Nanobody design against the mouse perlecan SEA domain

A tryptophan in a loop is the most distinctive residue of this site, which also takes in a helix and several strands. The target is the SEA domain of mouse basement membrane-specific heparan sulfate proteoglycan core protein (perlecan), and the binder is a 122-residue nanobody.

Target sequence: QMVYFRALVNFTRSIEYSPQLEDASAKEFREVSEAVVEKLEPEYRKIPGDQIVSVVFIKELDGWVFVELDVGSEGNADGSQIQEVLHTVVSSGSIGPYVTSPWGFKFRRLGT

Starting nanobody: EVQLVESGGGVVQPGGSLRLSCAASGFTISDYNLYWYRQAAGIERELIASILDSGFTFYVDSVKGRFTISRDNSENTMYLQMNSLRAEDTGLYYCASDTSSDFDTPGPPGYWGQGTLVTVSS

Modelled complex:
């Protein structure tokens, strides 16, 4: 019984935008994805259930880079905990080498 | 047309309480995520609480345990109950909402109220 949540996270201008960031097969996309997963999955192991993090898309607005990601959870359908972990990490100001901001943060449950 | 209108702001002493309202029109609030932001003078707006379309809630650490976000779907209105108010809670409080067309769009929520002022002073 996997429940999915989707978030949009502001990575500020700490990532220099290039079209390769929007290409899921590119090294640039993969590096961001790895940093996101590496940061979040250990944090998600601290709450009930099994969480899987994946980056879906990377988008740009006026030089600001936003990362769209999914969190899949089996055994924890409580979106409040899933959102809290993510928002706390984002508000701490960094994921891997990237600077993050809670400004523009979006979060919702998918598939209802 | 989507509109969000905040009310309930005012002057209150430290330790006091206020209840803010956000009346929505032009959409059904239970279909979208809703947010409260606040802005102190000289500072960017900050997210303080959210309620998802599913009903799940989120609070930043500085208000957790003191503020409660809720909604009344029959009145199409979101609320923020603010207890144990502190001087640092002074600011302009905004409600905001995504739309379905805006969720995957980078940037802040697509719809905003005009704000309601909360002043916490002795």
């Amino acid at each position: 019984q996997m429940v999915y949540f989707r978030a949009l996270v502001n990575f500020t201008r700490s990532i220099e935008y290039s079209p390769q960031l929007e290409d899921a097969s590119a090294k640039e996309f993969r590096e961001v994805s790895e940093a996101v997963v590496e940061k979040l999955e250990p944090e998600y192991r601290k709450i009930p259930g099994d969480q899987i993090v994946s980056v879906v898309f990377i988008k740009e607005l006026d030089g600001w880079v936003f990362v769209e990601l999914d969190v899949g959870s089996e055994g924890n359908a409580d979106g409040s905990q899933i959102q809290e972990v993510l928002h706390t990490v984002v508000s701490s100001g960094s994921i891997g080498p990237y600077v993050t901001s809670p400004w523009g943060f979006k979060f919702r449950r998918l598939g209802t | 047309e989507v509109q969000l209108v905040e009310s309930g702001g005012g002057v209150v002493q430290p330790g006091g309480s206020l209840r803010l309202s956000c009346a929505a029109s032009g959409f059904t609030i239970s279909d979208y995520n809703l947010y409260w932001y606040r802005q102190a003078a000289g500072i960017e707006r900050e997210l303080i609480a959210s309620i998802l379309d599913s009903g799940f809630t989120f609070y930043v650490d500085s208000v957790k345990g003191r503020f409660t976000i809720s909604r009344d779907n029959s009145e199409n209105t979101m609320y923020l109950q603010m207890n144990s108010l502190r001087a640092e809670d002074t600011g302009l409080y905004y409600c905001a909402s995504d739309t379905s067309s805006d969720f995957d769009t980078p940037g802040p929520p697509g719809y905003w109220g005009q704000g309601t002022l909360v002043t916490v002073s002795s």

All structures and outcomes here are computed predictions, untested by experiment. Numbering is sequential along each chain and follows no antibody scheme. Each variant is built on the best design so far, initially the starting nanobody, which has no reliable modelled position on the target.

How does the Phe56Tyr variant bind compared with the starting design?

Result: It is predicted to bind about as well. The swap adds a hydroxyl to a ring in CDR2, the second binding loop, and the nanobody's placement stays uncertain.

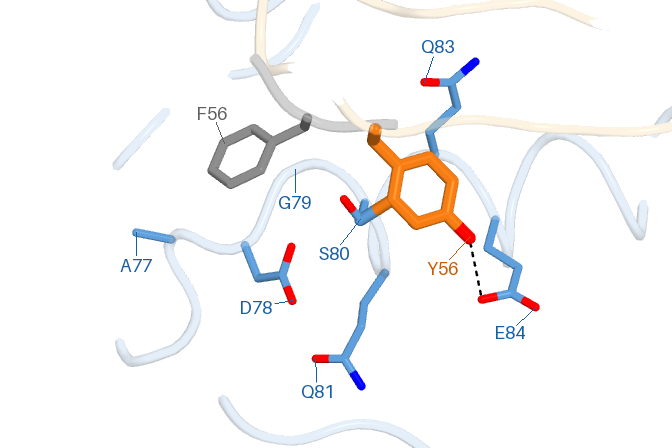
Phe56Tyr with target Ser80, Gln83 and Glu84; close-ups show the old side chain in gray, the new in orange and target residues in blue. In every panel, a dashed line is a polar contact in that particular model; the text goes by what most predictions agree on, which may be fewer bonds.

Would you keep the Phe56Ser variant or drop it?

Result: Either way; predicted binding hardly shifts. A small polar side chain settles the docking no better than the ring, so Phe56 stays.

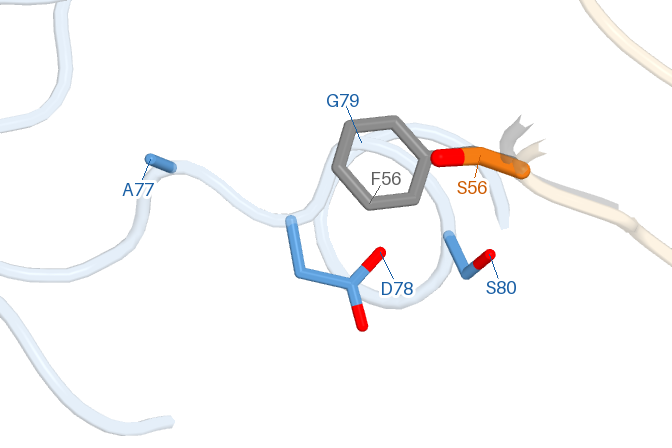
Phe56Ser with target residues Ala77 to Ser80.

Where does Asp102Tyr stand relative to the best design so far?

Result: About level in predicted binding. CDR3 trades a negative charge for an aromatic ring, but no dependable binding mode emerges.

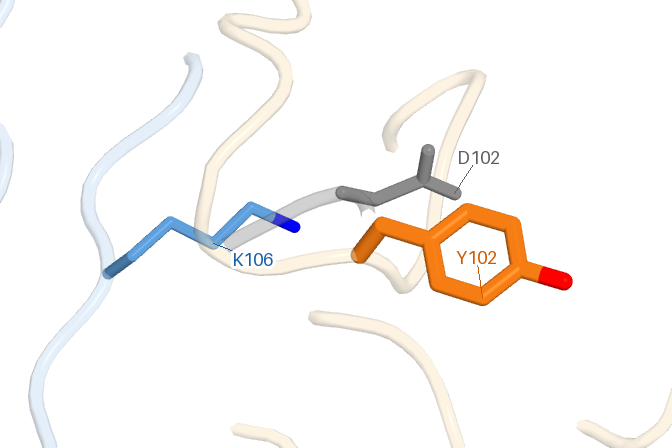
Asp102Tyr with target Lys106.

Does Ser50Arg bring about stronger binding?

Result: No, predicted binding weakens. The swap puts a long, positive side chain in CDR2, but there are no trustworthy contacts to explain the loss.

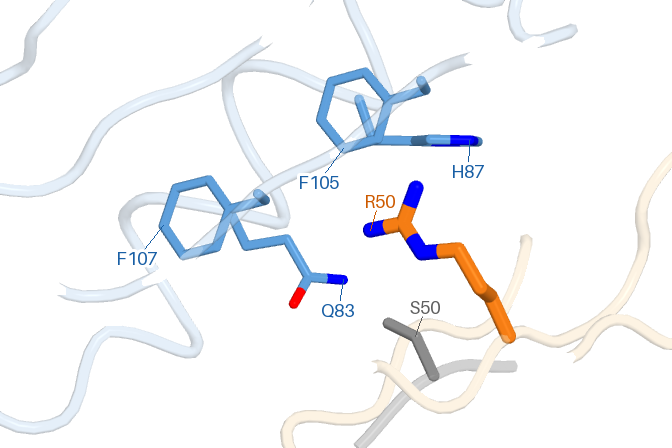
Ser50Arg with target Gln83, His87, Phe105 and Phe107.

Is Asn33Trp/Gly107Thr an improvement?

Result: No, it is a predicted step backward. CDR1 gains bulk and CDR3 loses a flexible glycine. With the docking unresolved, neither swap can be singled out.

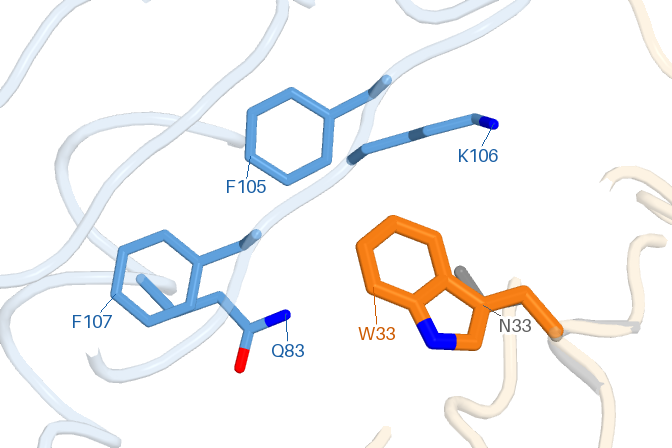
Asn33Trp, with the old binder overlaid on the new pose, beside target Gln83 and Phe105 to Phe107.

How does Pro106Glu bind compared with the best design so far?

Result: It is predicted to bind more weakly. An acidic residue replaces a rigid CDR3 proline, and the complex remains too uncertain to give a reason. The starting design still stands.

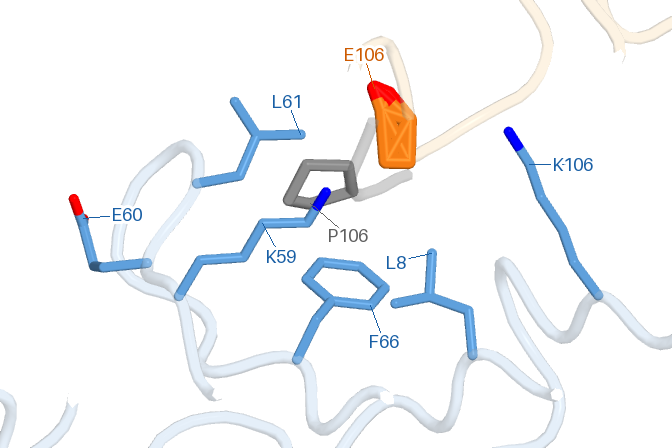
Pro106Glu with target Leu8, Lys59, Leu61 and Phe66.

Would you keep Thr99Pro/Pro106Ile or drop it?

Result: Keep it; predicted binding improves greatly, and the nanobody now docks in a defined way. In CDR3, the backbone of Pro99 hydrogen-bonds to target Lys106, while Ile106 rests against target Leu8, Lys59, Glu60, Leu61 and Phe66. Isoleucine plausibly suits this largely hydrophobic patch, and relocating a proline may reshape the loop. The effects cannot be separated, and both swaps carry forward.

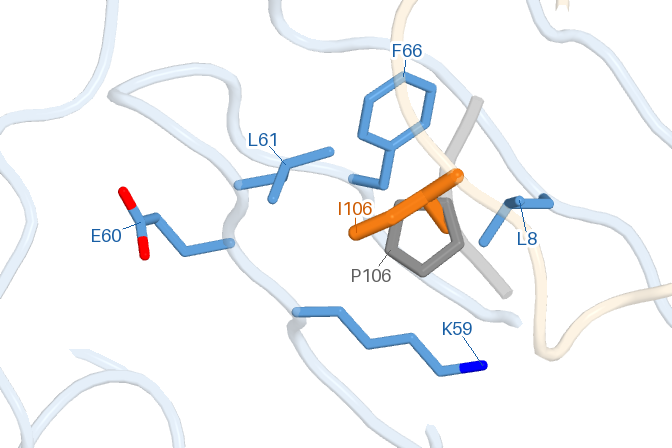
Pro106Ile with target Leu8, Lys59, Glu60, Leu61 and Phe66.

Where does Phe56Leu stand relative to the best design so far?

Result: Far ahead in predicted binding, so it is kept. Phe56 lies against Gln83 and Glu84 of the target helix; leucine retains these contacts and also reaches target His87. Its branched side chain may fit the helix better than a flat ring. Tyrosine and serine, tried before the docking was defined, offer no direct comparison.

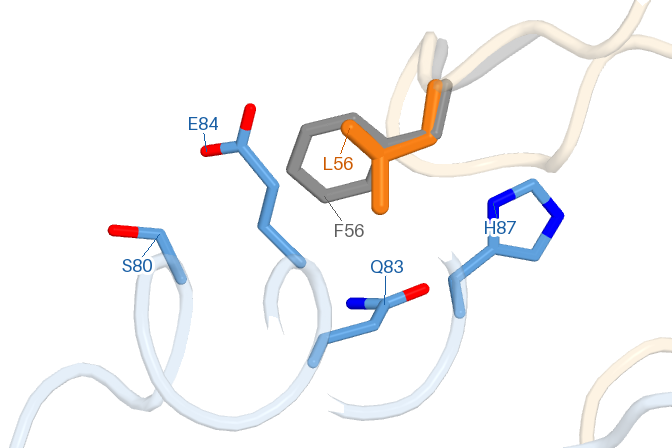
Phe56Leu with target Ser80, Gln83, Glu84 and His87.

Does Ile106Met bring about stronger binding?

Result: No; predicted binding is about the same, and Ile106 stays. Methionine still meets target Leu8, Lys59 and Phe66 but leaves Leu61. Binder Thr105 gains a hydrogen bond to target Lys106, while binder Ser101 and Phe103 lose backbone hydrogen bonds. The patch seems to accept either hydrophobic shape.

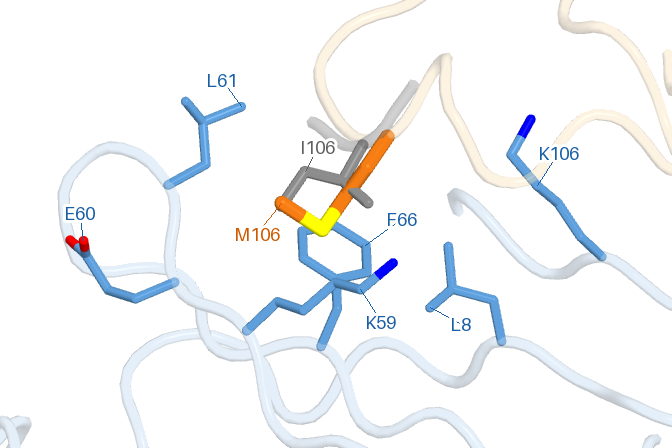
Ile106Met with target Leu8, Lys59, Leu61 and Phe66.

Is Tyr35Val/Pro99Tyr an improvement?

Result: No, it is a predicted step backward. Tyr35 in CDR1 leans on target Trp103 and hydrogen-bonds to the backbone of target Gly104; valine, short and without a hydroxyl, makes no lasting contact. Tyr99 keeps the backbone bond to target Lys106, but other CDR3 contacts with target Trp103, Phe107 and Arg108 disappear. Either swap could be responsible.

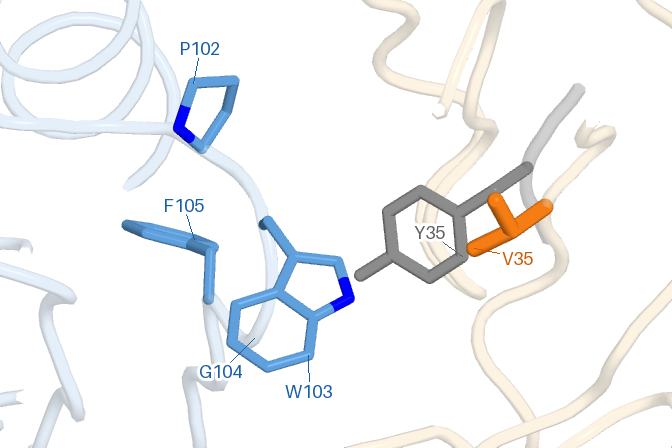
Tyr35Val with target Pro102, Trp103, Gly104 and Phe105.

How does Ser100Asp bind compared with the best design so far?

Result: It is predicted to bind far more weakly. Ser100 in CDR3 pairs backbone to backbone with target Phe107, whereas aspartate finds no stable partner. Binder Tyr35 also loses its hold on target Trp103 and Gly104, and binder Asp98 its salt bridge to target Lys106. New contacts, including a salt bridge from binder Asp104 to target Lys59, do not compensate. Extra charge in an already acidic loop may rearrange it.

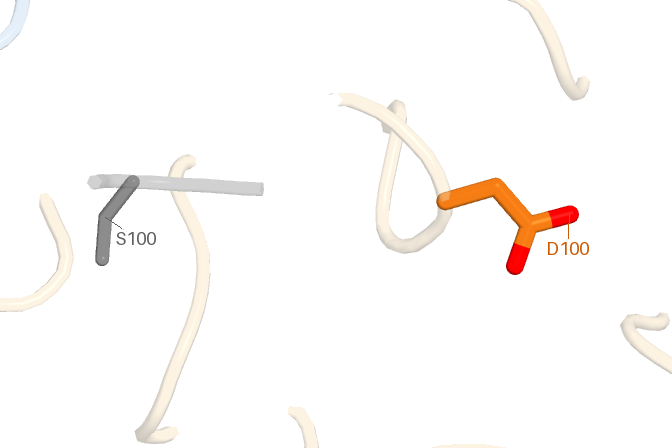
Ser100Asp, with the old binder overlaid on the new pose and no target residue near enough to draw.

Would you keep Asn33Trp/Ile106Val or drop it?

Result: Drop it; predicted binding suffers greatly, and the nanobody can no longer be placed reliably. Before the swaps, Asn33 hydrogen-bonds to the backbone of target Phe105, and Ile106 covers the hydrophobic patch. Tryptophan may crowd the interface, or valine may fall short of the patch. Asn33Trp also appears in an earlier losing pair, but never alone.

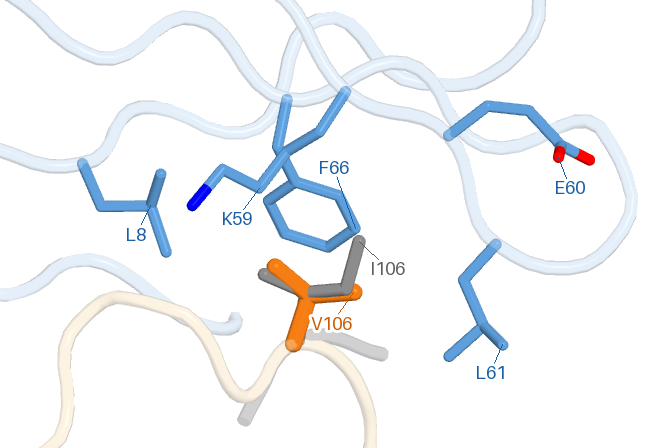
Ile106Val with target Leu8, Lys59, Leu61 and Phe66.

Where does Leu52Thr/Ser101Leu stand relative to the best design so far?

Result: Far behind in predicted binding. Leu52 in CDR2 touches target His87 and Phe105, but the smaller, more polar threonine reaches only His87. In CDR3, Leu101 still contacts target Arg108 but lacks serine's backbone bond to it. Binder Asp53 gains a salt bridge to that arginine, while binder Asp98 and Pro99 lose their bonds to target Lys106. Poorer hydrophobic packing and a shifted CDR3 could both contribute.

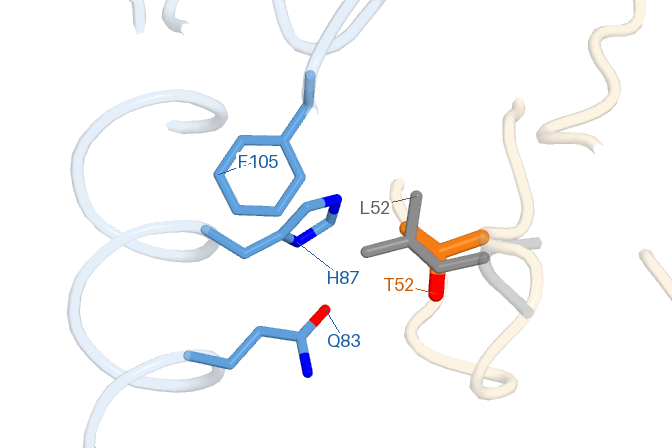
Leu52Thr with target Gln83, His87 and Phe105.

Does Ser101Phe bring about stronger binding?

Result: No; predicted binding roughly matches the best design so far, which keeps Ser101. Phenylalanine only grazes target Arg108, and binder Ser100 loses its backbone bond to target Phe107, while binder Asp104 gains a salt bridge to target Lys59. Bulk here seems tolerable, and losing that backbone bond probably does not by itself explain Ser100Asp.

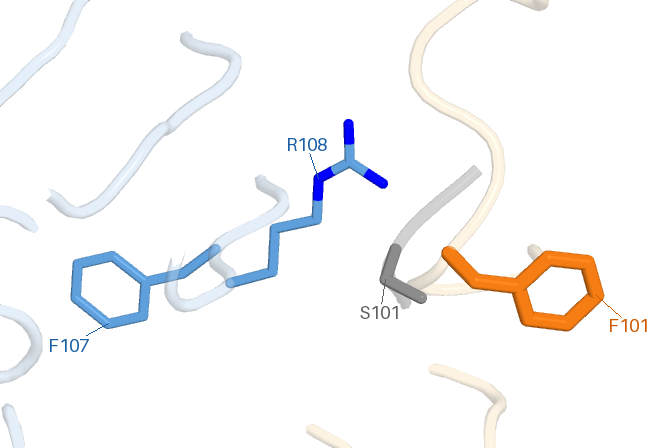
Ser101Phe with target Phe107 and Arg108.

Is Pro109Asp an improvement?

Result: Yes, a slight predicted improvement, and it carries forward. This CDR3 proline only brushes target Trp103, and aspartate makes no persistent contact, so the effect is probably indirect. Binder Ala96 and Asp98 now meet that tryptophan, and binder Tyr35 adds a hydrogen bond to the backbone of target Pro102. Some CDR3 contacts with target Phe107 and Arg108 are lost.

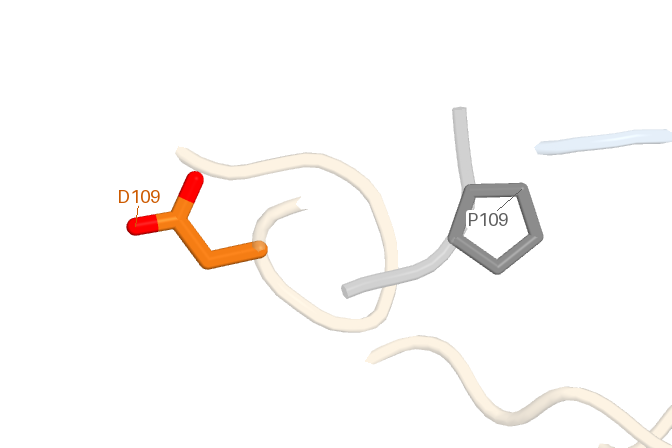
Pro109Asp, with the old binder overlaid on the new pose and no target residue near enough to draw.

How does Phe58Tyr bind compared with the best design so far?

Result: It is predicted to bind about as well, so Phe58 stays. Either ring at this CDR2 position sits against target Ser91 and Pro102, and the hydroxyl adds no evident bond. Binder Tyr35 and Leu47 lose contact with target Pro102, and binder Ala96 with target Trp103, at no clear cost.

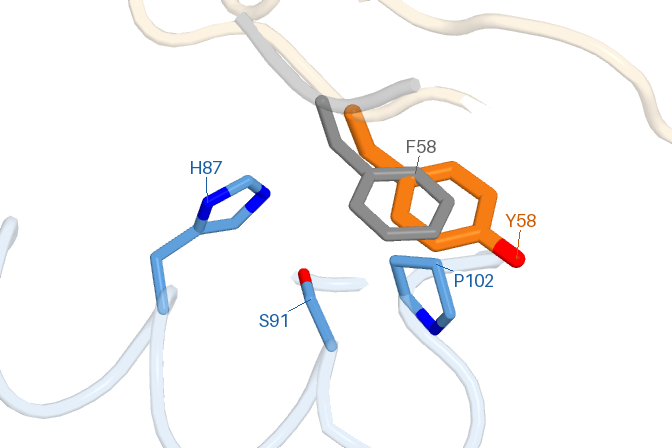
Phe58Tyr with target His87, Ser91 and Pro102.

Would you keep Thr105Asp or drop it?

Result: Either way; predicted binding hardly shifts, and Thr105 stays. This CDR3 position bonds to target Lys106 through its backbone, which may explain why either side chain serves. Elsewhere, gains and losses appear to balance: binder Tyr37 gains a hydrogen bond to target Trp103, for example, while binder Asp104 loses its salt bridge to target Lys59.

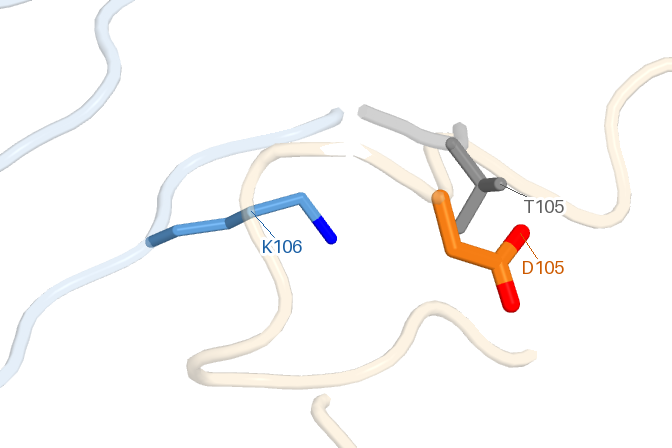
Thr105Asp with target Lys106.

The best design overall is Phe56Leu/Thr99Pro/Pro106Ile/Pro109Asp, which has a confidently modelled interface and is predicted to bind far better than the start.

Final sequence: EVQLVESGGGVVQPGGSLRLSCAASGFTISDYNLYWYRQAAGIERELIASILDSGLTFYVDSVKGRFTISRDNSENTMYLQMNSLRAEDTGLYYCASDPSSDFDTIGPDGYWGQGTLVTVSS

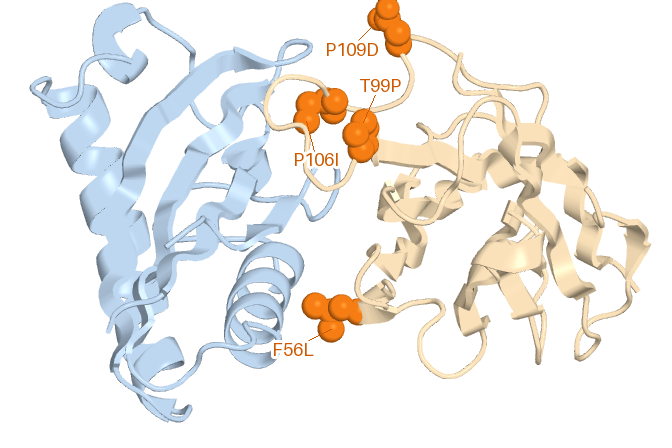
The whole final complex, with the target pale blue, the binder pale orange and side chains that differ from the start as orange spheres.

The predictions favor a binder that surrounds the target's Trp103 loop and sets hydrophobic side chains on the neighboring helix and strands. Binder Tyr35, Tyr37, Ala96, Asp98 and Ile106 gather around the tryptophan, while the polar groups of binder Asn33 and Tyr35 bond to that loop's backbone. Along the helix, they favor leucine at binder position 56, the clearest gain from a single swap, alongside Leu52 and an aromatic ring at 58. On the strands, they favor isoleucine or methionine at binder position 106, in a CDR3 that lays its Phe103 across the surface and holds target Lys106 through backbone bonds and the acidic Asp98. Aspartate at binder position 109 helps slightly.

The predictions argue against arginine at binder position 50, aspartate at 100 and glutamate at 106. Less certainly, because the evidence comes from paired swaps, they also discourage enlarging binder Asn33 or shrinking Tyr35, Leu52 or Ile106.